The target is calpastatin from Alphaproteobacteria, possibly a single domain of it.

Target sequence: MSMDDDFEEEFLEEDLEEELDMFVEAQDAVWTDVVTELKAGKKTSHWMWFVFPQLASLGQSHMSQLYGLEDLNEAQAYLAHPVLRERLIAACDLMLARNGTTAAEILGEIDAKKLRSSMTLFGAVTDAPKQCGEIIKVFFEGTPCPLTLGEIG

Starting minibinder: RSRREERLRRYPRLFRDLLRRNGGNLTAARRDFAYLMSSDDEDYGTGNIDPSDNPAIRPVFRRIMRAL

Backbone model:
Amino acid sequence: MSMDDDFEEEFLEEDLEEELDMFVEAQDAVWTDVVTELKAGKKTSHWMWFVFPQLASLGQSHMSQLYGLEDLNEAQAYLAHPVLRERLIAACDLMLARNGTTAAEILGEIDAKKLRSSMTLFGAVTDAPKQCGEIIKVFFEGTPCPLTLGEIG
Amino acid sequence: RSRREERLRRYPRLFRDLLRRNGGNLTAARRDFAYLMSSDDEDYGTGNIDPSDNPAIRPVFRRIMRAL
Repeated sequence: MSMDDDFEEEFLEEDLEEELDMFVEAQDAVWTDVVTELKAGKKTSHWMWFVFPQLASLGQSHMSQLYGLEDLNEAQAYLAHPVLRERLIAACDLMLARNGTTAAEILGEIDAKKLRSSMTLFGAVTDAPKQCGEIIKVFFEGTPCPLTLGEIG
Repeated sequence: RSRREERLRRYPRLFRDLLRRNGGNLTAARRDFAYLMSSDDEDYGTGNIDPSDNPAIRPVFRRIMRAL
């Protein structure tokens, strides 16, 4: 086996066991910023990919691929992680507290689309946080992301 | 092997190519890796964030370094 193949196998094995920890690690670095910015009603720093993850198939960038979820089963696993579940709910609650402001005004147009996709995905898992559906109702007129629905079927 | 594993295997390859291109200089390869990983994302492009301060990249880079 070549040195490159061994390197890739080692990387992948650790990735399987530590992928959810990647989200926690990235979030730990920025969580104060997430809370501060959402309380102020305007996202100003870069955290969308790992705070409101969406299906990997919906994004093309390297960041989107790193933190994209493969399917509904991975979304279920994400929400089974107590820290990730608690943080997703907290971020949703902060968004919902901004009554009267659009998602695009808070997040920008691109990230508002990511929010819709993320909440559609997480809202489809068993025992989903109620906040996922509430975000869709409040910010997106109750209309889920059709690309996400088409993927999870 | 999951579709996620297949999707993510490109990043160790990318890093090794950058390391070769930089003559084995890990500091230079890390900088180039962070830059490349950020360069195709419109969110980062509008933010102009120093790649060395990119919290999204640190977890994957740490895992790449453990595999070396």

All structures and binding effects here are model predictions, so experiments might show something different.

The starting design is the first template, and its Pro59, in helix 3, rests against the target's Met22, Glu25 and Ala26. Is the variant with histidine in place of Pro59 a stronger or weaker binder? Weaker, by prediction. Histidine hydrogen-bonds to Glu25 but loses Ala26, which suggests that the compact proline fits this helical surface better.

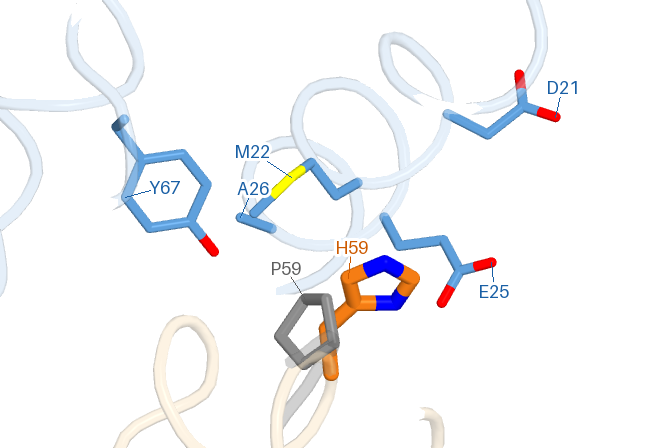
Histidine in place of Pro59, with the old side chain gray, the new one orange, and target residues, including Met22, Glu25 and Ala26, blue. Only one of the repeated predictions is pictured each time, with dashes for its possible hydrogen bonds; the description keeps to bonds found in a majority of the models.

The binder's Ala56, in helix 3, touches the target's Phe50 and makes a backbone hydrogen bond to its Tyr67. Does phenylalanine in place of Ala56 weaken or strengthen the grip? It weakens the predicted grip. Both contacts survive and the ring reaches target Met63, but binder Ile57 loses that same methionine, so the added bulk may displace existing packing.

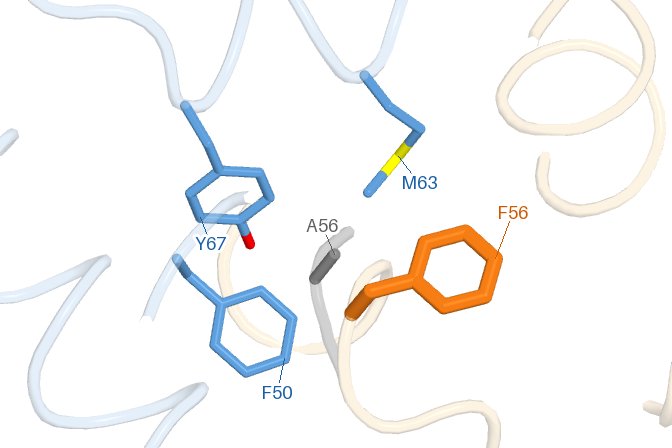
Phenylalanine in place of binder Ala56, near target Phe50, Met63 and Tyr67.

In helix 1, the binder's Arg4 forms salt bridges with target Glu19 and Glu74 and hydrogen-bonds to the target backbone at Leu66 and Gly68. Is phenylalanine in place of Arg4 harmful or helpful to the complex? Very harmful, as modelled. The ring lies against target Glu18, Glu19 and Met22 but makes none of those polar bonds, probably leaving an acidic patch without a countercharge.

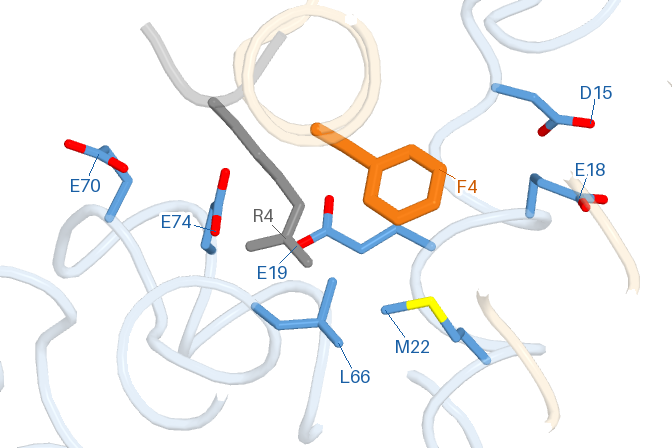
Phenylalanine in place of Arg4, near target Glu18, Glu19, Met22 and Glu74.

The binder's Ala67, at the end of helix 3, contacts target Phe7, Glu10 and Phe11. Is glutamate in place of Ala67 favorable for binding? It is predicted to be neutral, and the template stays. Glutamate finds no lasting partner, so the alanine's contacts apparently contribute little.

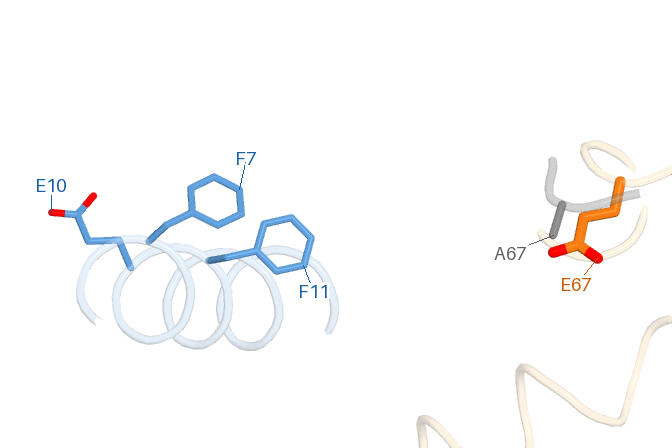
Glutamate in place of Ala67, with target Phe7, Glu10 and Phe11.

How does the variant with lysine in place of Arg4, the binder residue that holds two target glutamates and the nearby backbone, fare against the template? About equally in the prediction, so arginine stays. Lysine gives up the backbone hydrogen bonds but keeps the salt bridges to target Glu19 and Glu74, pointing to positive charge as the main requirement.

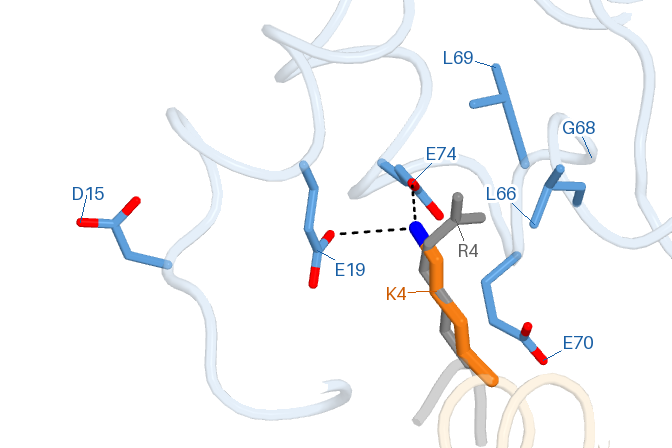
Lysine in place of Arg4, near target Glu19, Glu70 and Glu74.

The binder's Met37, in helix 2, lies against target His62, Met63 and Leu66. Does phenylalanine in place of Met37 raise binding? No, it lowers predicted binding. The ring touches the same residues, but binder Asp40 and Asp41 lose their hydrogen bonds to target His62 and Trp49, respectively. A rigid aromatic group may unsettle the binder's neighboring loop.

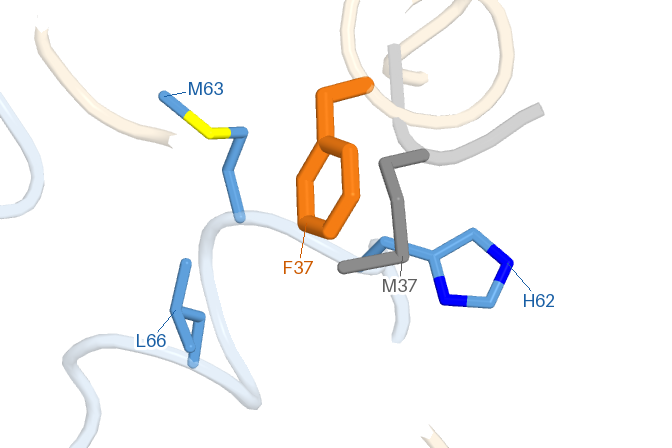
Phenylalanine in place of Met37, near target His62, Met63 and Leu66.

With leucine in place of Arg4, the partner of target Glu19 and Glu74, is the binder stronger or weaker than the template? Much weaker, as computed. Leucine touches only Glu19, without salt bridges or backbone hydrogen bonds. As with phenylalanine, hydrophobic contact seems a poor substitute for charge.

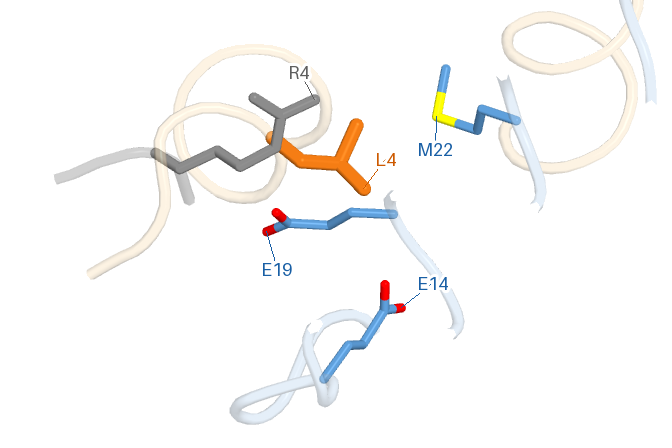
Leucine in place of Arg4, with the old binder laid onto the new pose near target Glu14, Glu19 and Met22.

The binder's Arg10, in helix 1, only grazes target His62. Does serine in place of Arg10 weaken or strengthen the grip? It strengthens the predicted grip, and this variant becomes the template. Serine makes no lasting contact itself, but binder Arg4 and Leu8 now reach target Met22, and binder Arg7 meets His62, while some loop contacts lapse. Removing a long, charged side chain may let helix 1 settle more closely.

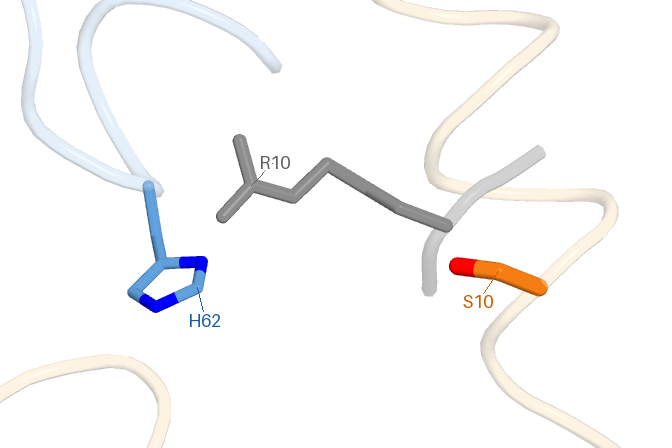
Serine in place of Arg10, with target His62.

Is leucine in place of Pro59, the binder residue seated on target Met22, Glu25 and Ala26, a favorable edit to this new template? No, the prediction is unfavorable. Leucine keeps Glu25 and Ala26 but loses Met22. Like histidine, it covers only part of the patch, again suggesting that proline's shape matters.

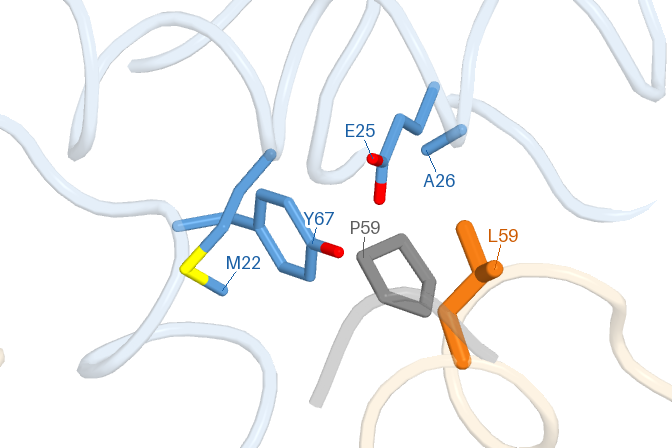
Leucine in place of Pro59, near target Met22, Glu25 and Ala26.

The binder's Val60, in helix 3, touches target Leu66. Is proline in place of Val60 harmful or helpful to the complex? It is predicted to be severely harmful. No reliable bound arrangement emerges, so there are no new contacts to read. Proline lacks a backbone amide hydrogen, and a second one directly after Pro59 probably distorts the helix.

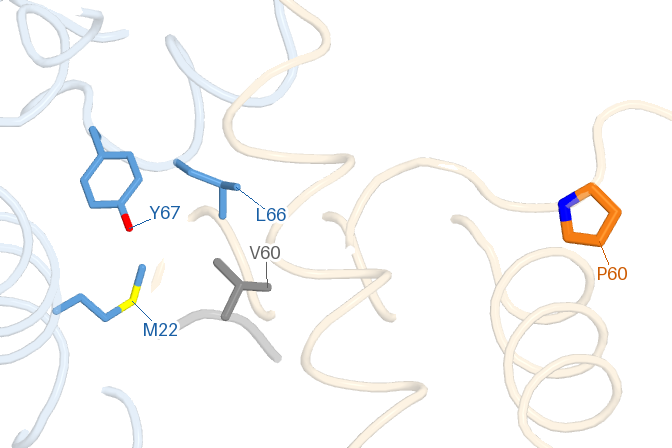
Proline in place of Val60, laid onto the template's pose near target Met22, Leu66 and Tyr67.

The binder's Arg7, in helix 1, hydrogen-bonds to target His62 and lies along both it and Gln65. How does the variant with threonine in place of Arg7 fare? Worse than the template, by prediction. Threonine holds no target residue steadily and is probably too short to span the gap.

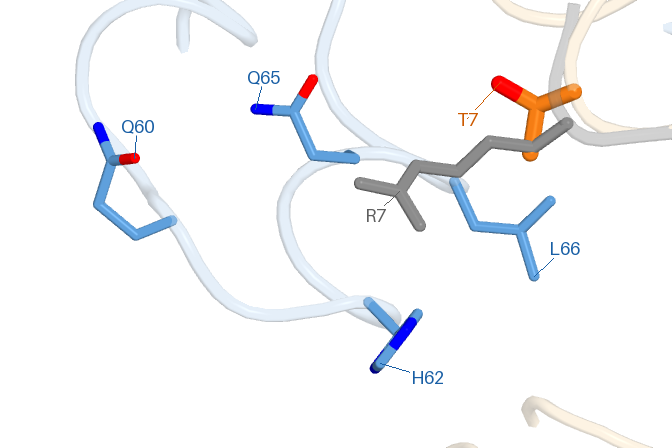
Threonine in place of Arg7, with target Gln60, His62, Gln65 and Leu66.

The binder's Arg58, in helix 3, has no regular partner on the target. Does glutamine in place of Arg58 raise binding? No, predicted binding is flat, and the edit is not kept. Glutamine also makes no lasting contact and the other contacts are unchanged, as expected of a position outside the interface.

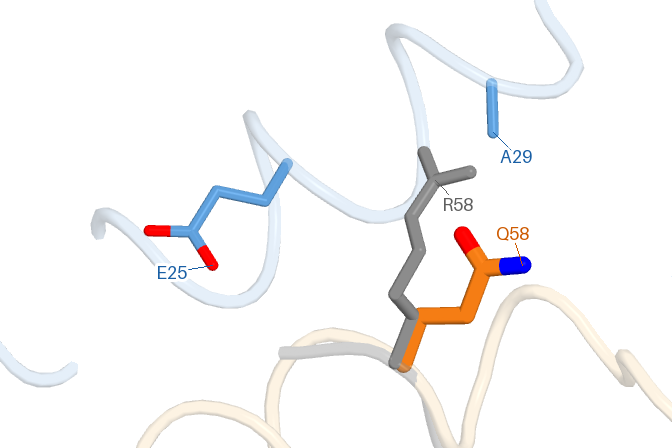
Glutamine in place of Arg58, with target Glu25 and Ala29.

The binder's Pro12, in helix 1, touches target Phe7 and Phe11 in the starting design but has no stable contact in the template. Is the variant with alanine in place of Pro12 stronger or weaker? Weaker, as modelled. Alanine has no partner either, but contacts shift along the helix, with binder Arg3 losing target Gln65 and a backbone hydrogen bond to Glu70. Proline may help position the helix, though the contacts give no clear explanation.

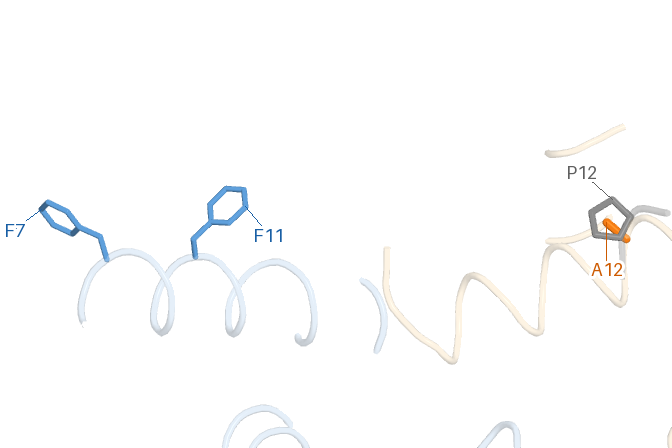
Alanine in place of Pro12, with target Phe7 and Phe11.

In helix 3, the binder's Arg63 forms salt bridges with target Glu18 and Glu25 and leans on Met22. Does glutamine in place of Arg63 weaken or strengthen the grip? It weakens the computed grip. Glutamine merely brushes Met22 and both bridges disappear, so this acidic stretch appears to prefer a long, positive side chain.

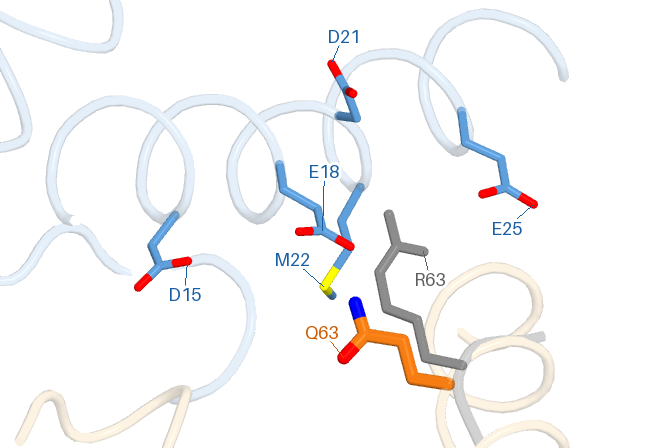
Glutamine in place of Arg63, near target Glu18, Met22 and Glu25.

The binder's Tyr11, in helix 1, sits against target Leu66. Is asparagine in place of Tyr11 harmful or helpful to the complex? Very harmful, by prediction, and the binder can no longer be placed with confidence. A short polar side chain presumably cannot cover the leucine as the aromatic ring does.

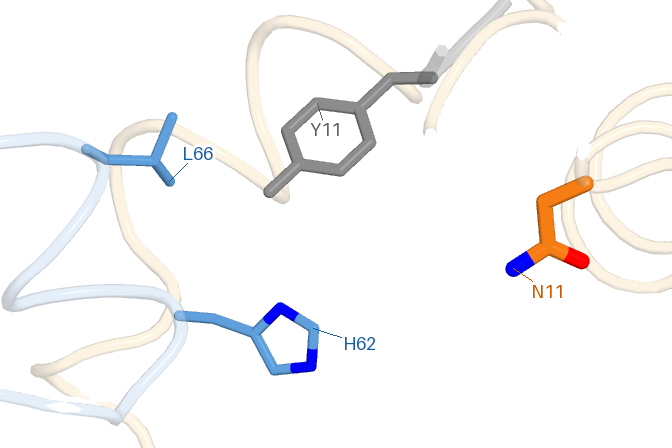
Asparagine in place of Tyr11, laid onto the template's pose near target His62 and Leu66.

In the template, binder Met37 touches only His62 on the target. Is isoleucine in place of Met37 favorable for binding? Yes, it is predicted to be, and it joins Ser10 in the template. Isoleucine contacts target His62 and Met63, while binder Tyr11 gains packing and a hydrogen bond with His62, and binder Arg7 bonds to the backbone of target Gln60. A compact, branched side chain may fill this space without the loop disturbance seen with phenylalanine.

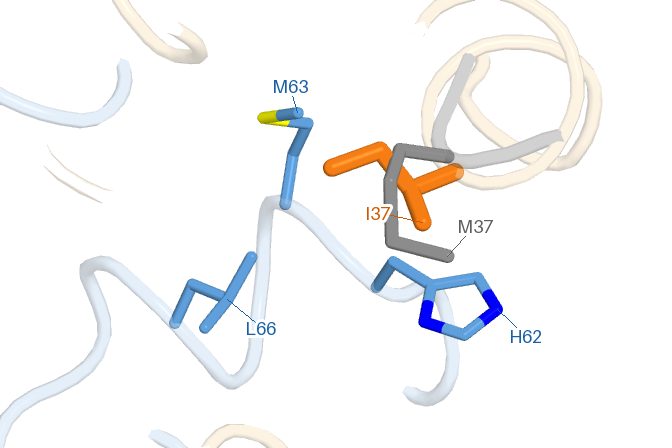
Isoleucine in place of Met37, near target His62, Met63 and Leu66.

Binder Tyr11 now engages both His62 and Leu66 on the target. How does the variant with methionine in place of Tyr11 fare against the template? It is predicted to fare worse. Methionine keeps Leu66 but loses the packing and hydrogen bond with His62. The setback is smaller than with asparagine, suggesting that hydrophobic bulk does part of tyrosine's job.

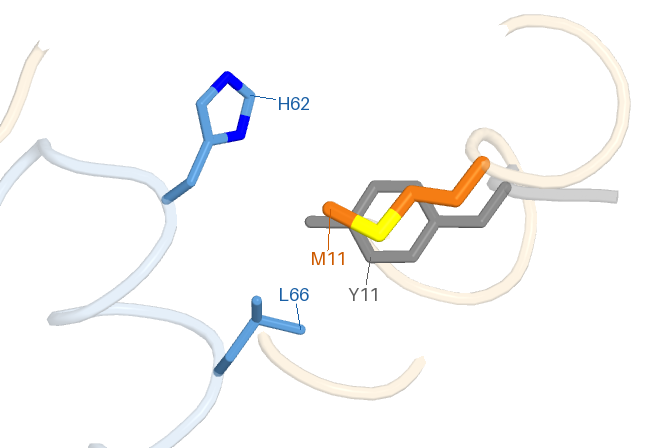
Methionine in place of Tyr11, near target His62 and Leu66.

Binder Val60 still rests on target Leu66. With Ile37 present, does proline in place of Val60 raise binding? No, it sharply lowers predicted binding, again leaving no trustworthy bound structure. The gain in helix 2 apparently cannot offset the likely distortion of helix 3.

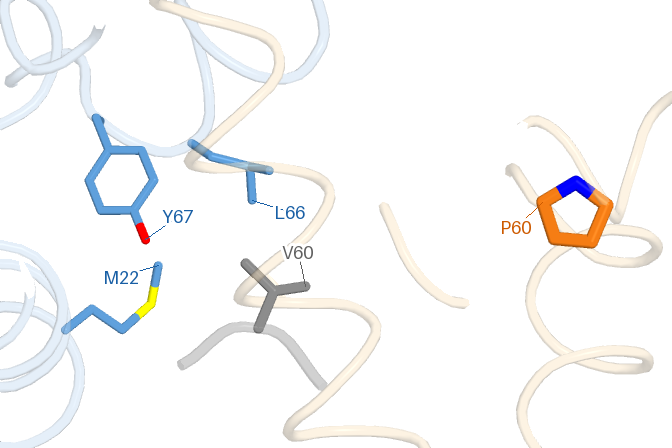
Proline in place of Val60, laid onto the Ile37 template's pose near target Met22, Leu66 and Tyr67.

The best design overall carries serine in place of Arg10 and isoleucine in place of Met37. It is predicted to bind far better than the starting design, with a confidently modelled interface.

Final sequence: RSRREERLRSYPRLFRDLLRRNGGNLTAARRDFAYLISSDDEDYGTGNIDPSDNPAIRPVFRRIMRAL

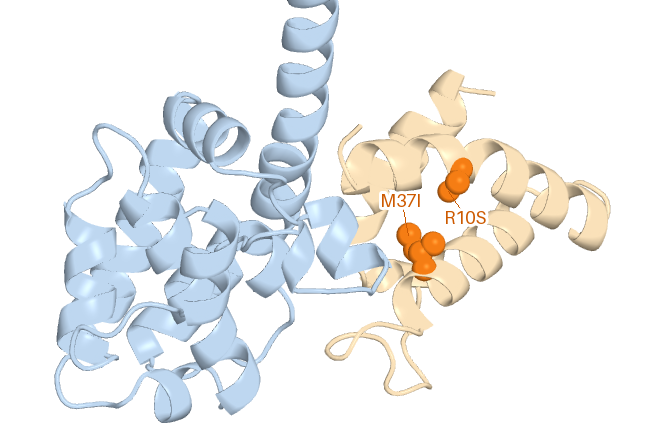
The whole final complex, with the target pale blue, the binder pale orange, and binder Ser10 and Ile37 as orange spheres.

The predictions favor a binder that meets this target's glutamates with positive charge: arginine or lysine at position 4 for target Glu19 and Glu74, and arginine at position 63 for the stretch around target Glu25. At the target's His62, Met63 and Leu66, they favor the binder's long Arg7, the ring and hydrogen bonding of Tyr11, and the compact hydrophobic Ile37 and Val60. Small side chains suit binder positions 56 and 59, with alanine against target Phe50 and proline against target Met22 and Ala26. The binder's Ser10 and Pro12 are also preferred, apparently for indirect reasons.

In the binder, the predictions argue against losing the charge at 4 or 63, shortening Arg7, giving up the ring at 11, placing phenylalanine at 37 or 56, enlarging Pro59, and putting proline at 60.